# Design review: a minibinder against a Micropruina universal stress protein

The binder covered an exposed strand near the end of the fold of a universal stress protein from Micropruina sp., together with the neighbouring helices and the target's N-terminus. All structures and outcomes here came from computation, with no affinity measured.

Target sequence: MKWKNLVVGVDGSASSRAALQWAYDVALAQNAELTTLMTWRPVPPPPSGSASTYNPEYDDTDQAAVAEKELLEIIRDELGDDPAVLIRPKVLAGRAAKALIDASQDADLLVVGSRGIGGFAGMLLGSVSQHVAAHAVCTVVVVRSPSGDESATVADGLSSSDDPS

Starting binder, 75 residues: MSLRERARIIFDVAKRRGYIEVQEEDGMFILRLLGPSFLGKYDAEIIVKNDERFIEPFFEELPEDVRREIEERLR

Backbone model:
Amino acid sequence: MKWKNLVVGVDGSASSRAALQWAYDVALAQNAELTTLMTWRPVPPPPSGSASTYNPEYDDTDQAAVAEKELLEIIRDELGDDPAVLIRPKVLAGRAAKALIDASQDADLLVVGSRGIGGFAGMLLGSVSQHVAAHAVCTVVVVRSPSGDESATVADGLSSSDDPS
Amino acid sequence: MSLRERARIIFDVAKRRGYIEVQEEDGMFILRLLGPSFLGKYDAEIIVKNDERFIEPFFEELPEDVRREIEERLR
């Protein structure tokens, strides 16, 4: 029995990029498909009368297109131009935890970073990941950012002391 | 033997052989990956929810001598 369908949550954070790499490596080894899921939050429309000026942030079609472009750029940055795994990019409006929990019903594994965009070190650490892990119906994999950020940091010069002790 | 009992045997042998750490909490297995394998080079924690869908692929990826030990314990 092999895993056939993996879902990974992507928000551009270092831990979500590590989760994407982890999910890709596993999908490649298992000959599985990989769904990359990004969410975006609709901006509420301004009060009546003040909304006469068009703002693309309020148009769901424009926001979905922006999110999809961001997702595709992340996939290219992390996995290159021609990944060997069939990747299914998806963007959805709404909260990331809900979208991931809903997707867990059809996934063999749900892969998330240890910290989402809304988390703080030490205060809200892993709040989306904790919620997903508690409520998902499939096995959840939580991935931490590797020291791979060190190679990018080392390219920036004296950032070698960025390694936490 | 139940799937949960099978999972416990698999994870116990994998832990003893140095491939994972494992905890059991609220009826779930929580694994931490310790070595390089198809499971990647990253620090990952696994919250096992559906034993069948996770356990069998995990077992199949263990080295043959580890799988053989597990099979002997399942007899």

Binder residues D43, E45 and I47 paired backbone to backbone with target R144, V142 and V140. Binder Y42 lay against target Q21 and W22, while the binder's second helix covered target M1, K2 and W3.

## 1. F38I

The first mutant replaced binder loop residue F38, which rested on target W3, with isoleucine. Predicted affinity hardly moved, and the starting design remained the incumbent. I38 lay against target D25 instead, suggesting that this aromatic contact with W3 was dispensable.

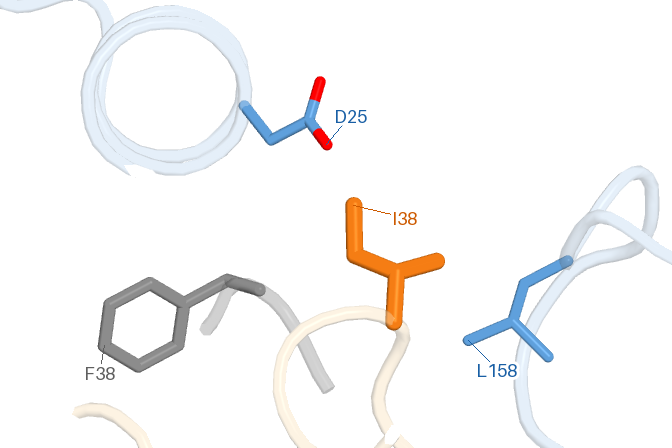
F38I near target D25 and L158, with the old binder laid onto the new pose, the old side chain gray, the new one orange and target residues blue. These views use one predicted model apiece and draw its polar contacts as dashes; the text follows the consensus of the predictions, so the two can differ.

## 2. R53L

In the binder's second helix, R53 hydrogen-bonded through its backbone to target W3 and also bonded to the backbone of target A107. With leucine there, the mutant underperformed badly in silico and was dropped. It could not be placed reliably, but losing a long, positive hydrogen-bond donor was a plausible cause.

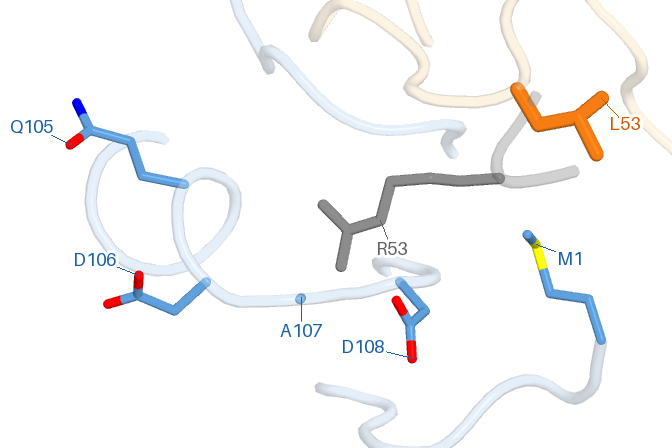
R53L laid onto the earlier pose, near target M1, A107 and D108.

## 3. I47D

Aspartate replaced binder I47, a third-strand residue that paired with target V140 and touched A133. Predicted affinity fell sharply, so isoleucine stayed. Both contacts survived, although binder P57 lost touch with target K2. The likely cost was stripping water from a charged group in a largely nonpolar spot.

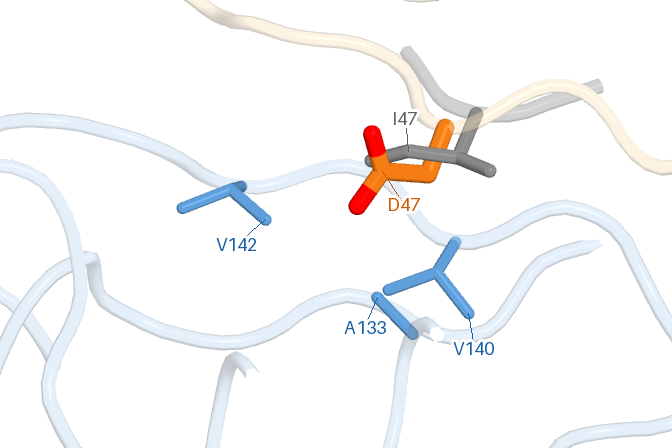
I47D with target A133, V140 and V142.

## 4. N50D

Binder loop residue N50, which had no lasting target contact, became aspartate. The mutant matched the incumbent in silico and was not kept. D50 also stayed clear of the target, and a new salt bridge between binder K41 and target D25 brought no evident benefit.

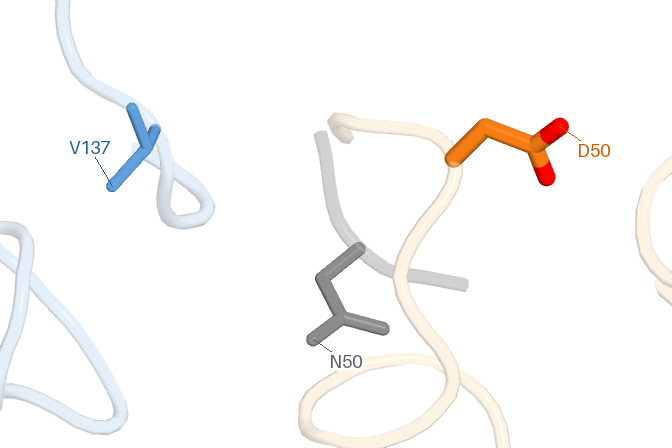
N50D near target V137.

## 5. M28K

Lysine replaced M28, which sat in the binder's second strand without a steady target partner. This mutant was predicted to bind more tightly and became the incumbent. K28 only grazed target A133 and A134, while binder L33 settled against target W22. These small changes did not clearly explain the gain.

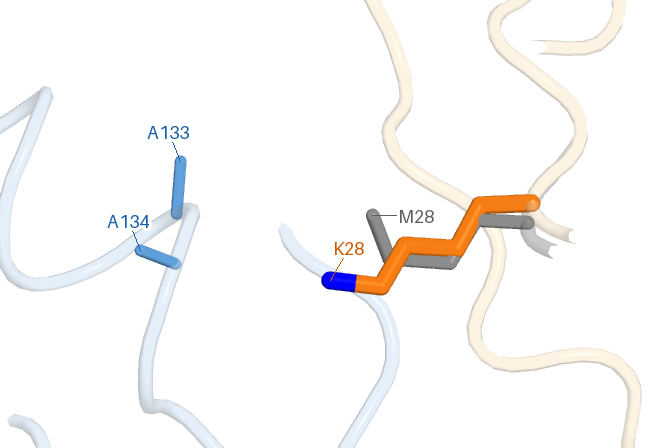
M28K beside target A133 and A134.

## 6. I30M and K49F

Two binder positions changed together: second-strand I30, which touched target F120, and loop residue K49, which hydrogen-bonded to target A133, A136 and T139 and lay against C138. The pair was predicted to destabilize the complex greatly and was discarded.

M30 merely brushed target M123, and F49 skimmed target A136, C138 and T139. Binder L33 and F54 also came away from target W22 and L109, respectively. Losing the lysine's hydrogen bonds may have mattered, but neither mutation was tested alone.

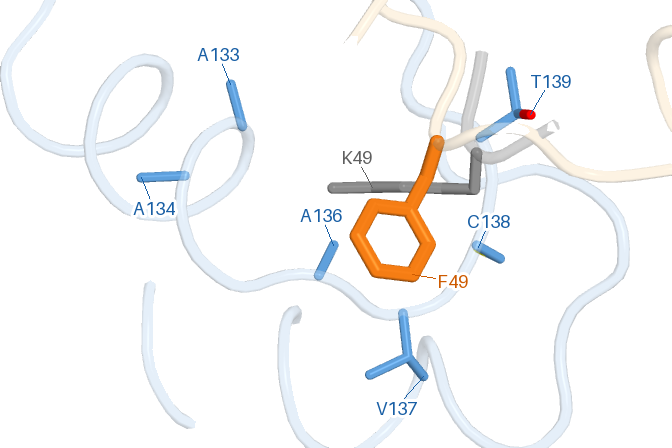
K49F with target A133, A136, C138 and T139.

## 7. R53Y

Binder R53, whose backbone still bonded to target W3, was changed to tyrosine. Predicted affinity was far lower, and arginine remained. Y53 made only glancing contact with target M1 and W3, while binder L33 lost target W22 and binder E52 lost M1. Like leucine, the ring probably made a poor substitute for a flexible, charged side chain.

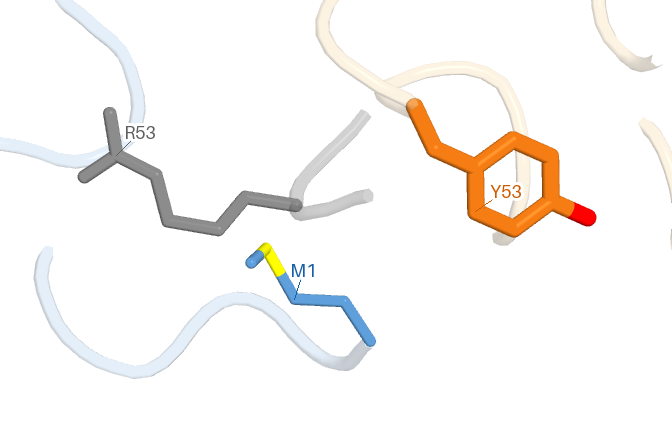
R53Y near target M1, with the old binder laid onto the new pose.

## 8. D43N

Asparagine replaced binder loop residue D43, which met target R144 through packing, backbone pairing and a salt bridge. Predicted affinity held roughly steady, leaving the incumbent in place. N43 lightly touched target V142, V143 and R144, and binder R53 gained contact with target M1. The salt bridge apparently contributed little, or its loss was offset.

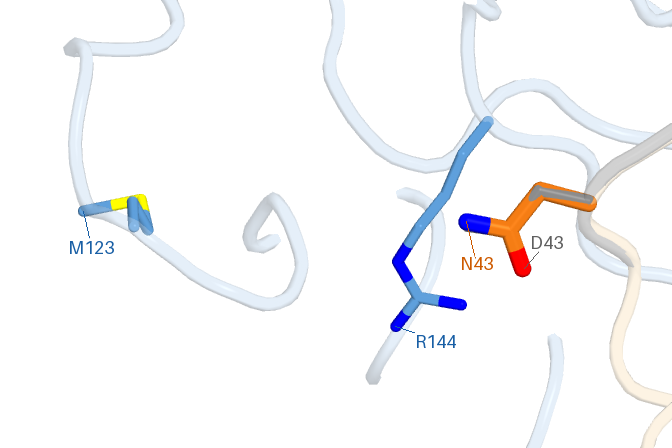
D43N with target M123 and R144.

## 9. P57V

P57, lying over target M1, K2 and W3 from the binder's second helix, became valine. Predicted affinity rose, and P57V joined M28K in the incumbent.

V57 kept the same partners. Binder D51 gained a hydrogen bond to target T139, and binder R53 reached target D108. Binder K49 traded its contacts with target C138 and T139 for a bond to the A134 backbone, and binder L33 left target W22. Valine restores the backbone NH that proline lacks, which may have let the helix seat better.

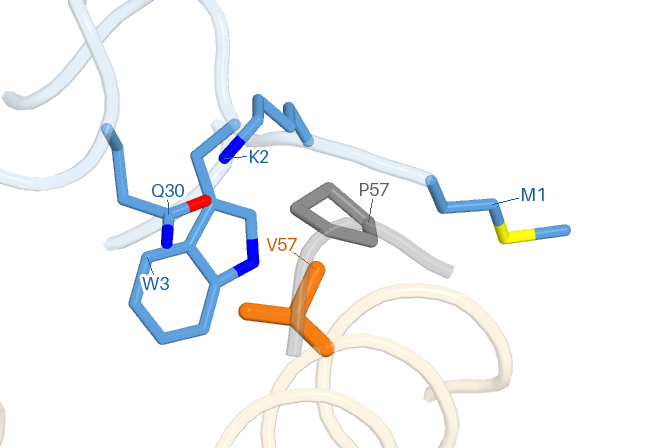
P57V with target M1, K2, W3 and Q30.

## 10. R53K

Lysine was tried in place of binder R53, which now touched target M1 and W3 and formed a salt bridge with D108. The two designs performed about equally in silico, so arginine stayed. K53 preserved the bridge and the M1 and W3 contacts, suggesting that either positive side chain could serve.

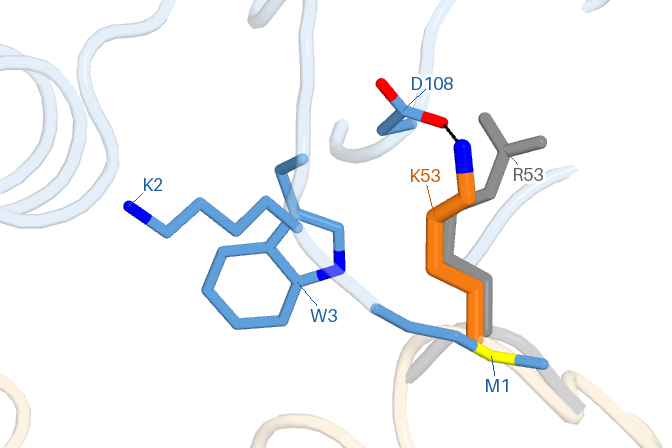
R53K with target M1, K2, W3 and D108.

## 11. F54Y

This mutation added a hydroxyl to binder F54, a second-helix residue nestled among target W3, L109 and T139. The mutant was predicted to bind far more weakly and was rejected. Its pose was uncertain, but the mostly hydrophobic pocket may have lacked room or a partner for the hydroxyl.

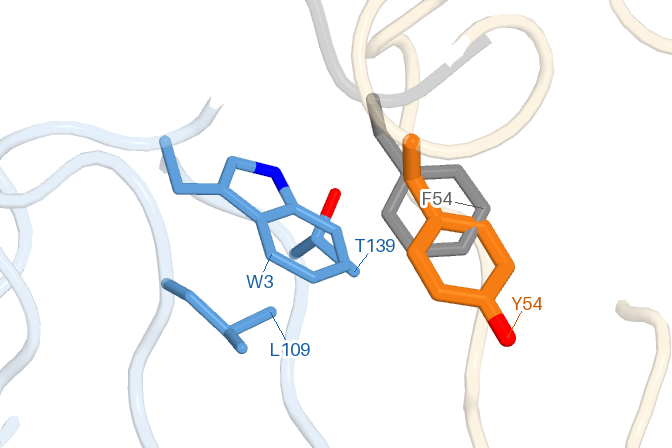
F54Y with target W3, L109 and T139.

## 12. L33E and E61R

Binder L33, on the second strand and just touching target W22, became glutamate, while binder E61, on the second helix and grazing target Q30, became arginine. Predicted affinity fell, and neither was kept. E33 still brushed W22, and R61 skimmed target A29 and Q30. Such faint contacts did not explain the loss or identify the mutation responsible.

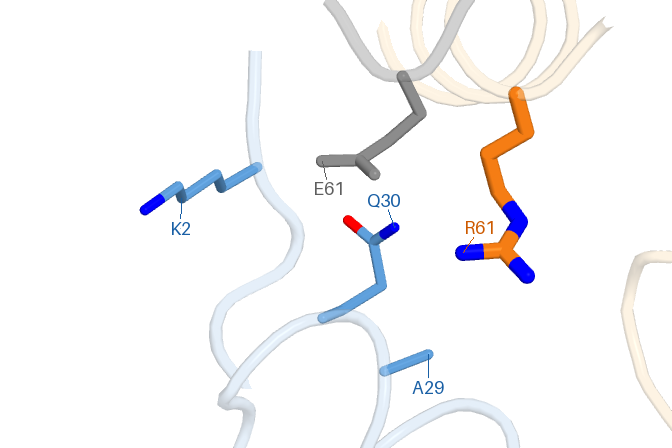
E61R with target K2, A29 and Q30.

## 13. S37T

Threonine replaced binder S37, a loop residue without a persistent target contact. Predicted affinity was essentially unchanged, and the incumbent stood. T37 found no partner either, so the extra methyl group probably lay outside the interface.

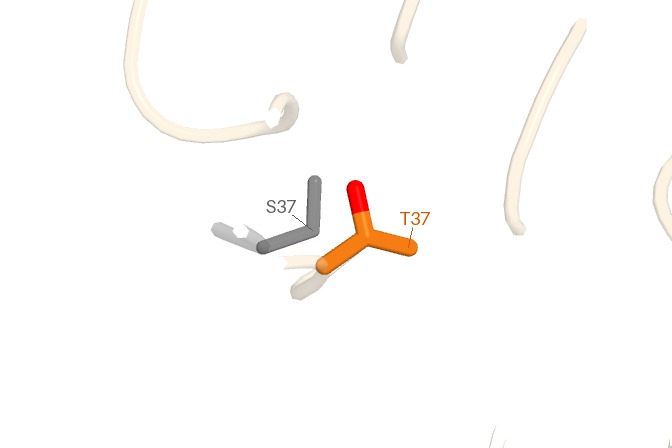
S37T, with no target residue close enough to draw.

## 14. L33P and R53K

Proline replaced binder L33, still grazing target W22, and lysine replaced binder R53, which contacted target M1, W3 and D108. The mutant outperformed the incumbent in silico, and both mutations were carried forward.

P33 had no steady target contact. K53 retained arginine's partners and salt bridge and added a hydrogen bond to the backbone of target K2. Because R53K alone had been neutral in the same background, the gain apparently needed L33P, perhaps through a shift in binder shape that helped the lysine.

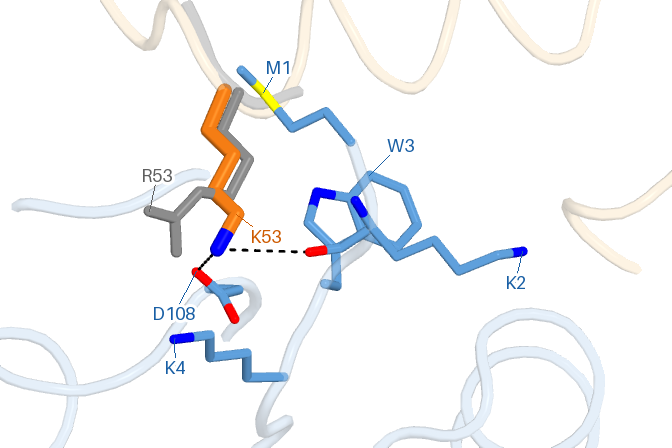
R53K with target M1, K2, W3, K4 and D108.

## 15. K53E

Glutamate reversed the charge of binder K53, which bridged to target D108 and contacted M1, K2 and W3. The mutation was predicted to destabilize the complex, so lysine stayed. E53 still lay on M1 and W3 but sat near the like-charged D108, making repulsion a likely cause. Binder D51 also lost its hydrogen bonds to target T139, while binder K49 regained contact with C138 and T139.

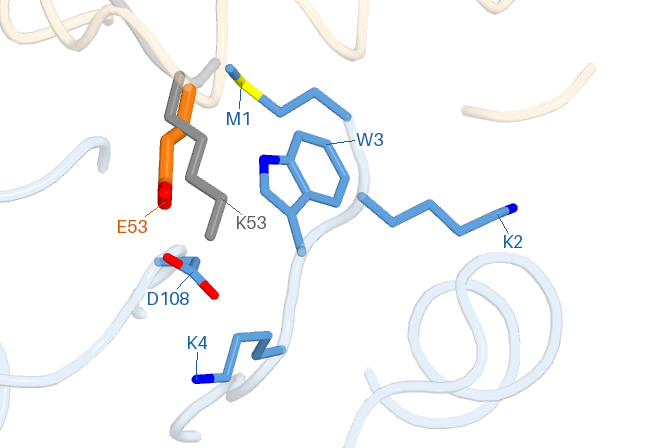
K53E with target M1, K2, W3, K4 and D108.

## 16. E56I

Binder E56, resting on target M1 from the second helix, became isoleucine. Predicted affinity fell steeply, and the mutant was set aside. No dependable pose emerged to explain why, although a β-branched, nonpolar side chain may have suited this helical position poorly.

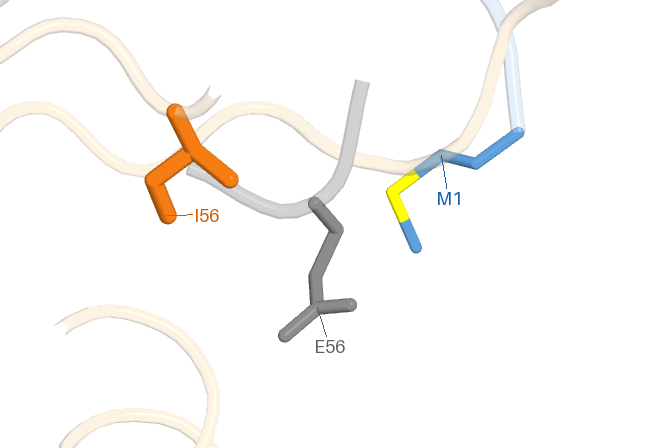
E56I laid onto the earlier pose, beside target M1.

## The final design

The best design was mutant 14, carrying M28K, L33P, R53K and P57V. It far outperformed the starting binder in silico, and its interface was predicted with confidence.

Final binder: MSLRERARIIFDVAKRRGYIEVQEEDGKFILRPLGPSFLGKYDAEIIVKNDEKFIEVFFEELPEDVRREIEERLR

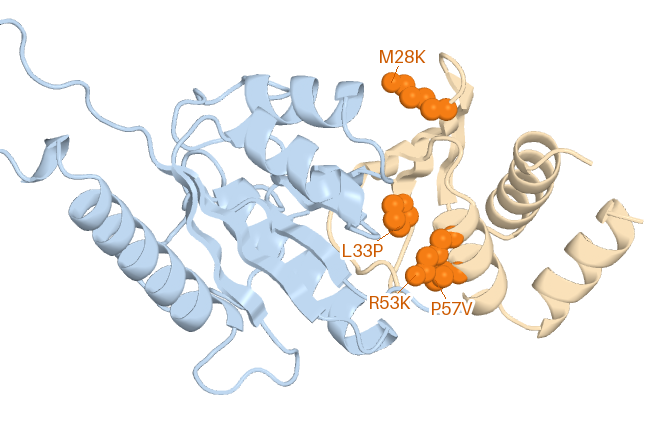
The whole final complex, with the target pale blue, the binder pale orange and the side chains changed from the start as orange spheres.

## What this target wants from a binder

The predictions favored backbone pairing along target V140, V142 and R144, supported by nonpolar binder I46 and I47, plus a helix across the target's N-terminus. On that helix they favored phenylalanine at 54 against target W3 and L109, lysine or arginine at 53 beside target D108, glutamate over isoleucine at 56, and valine over proline at 57. Binder K49 and D51 supplied hydrogen bonds to target A134, A136 and T139. Binder K28 and, alongside K53, P33 were also preferred despite little or no direct contact.

The predictions disfavored aspartate at binder position 47, tyrosine at 54, and leucine, tyrosine or glutamate at 53, as well as the pairs I30M with K49F and L33E with E61R. Binder loop positions 37, 38, 43 and 50 each tolerated the one substitution tried.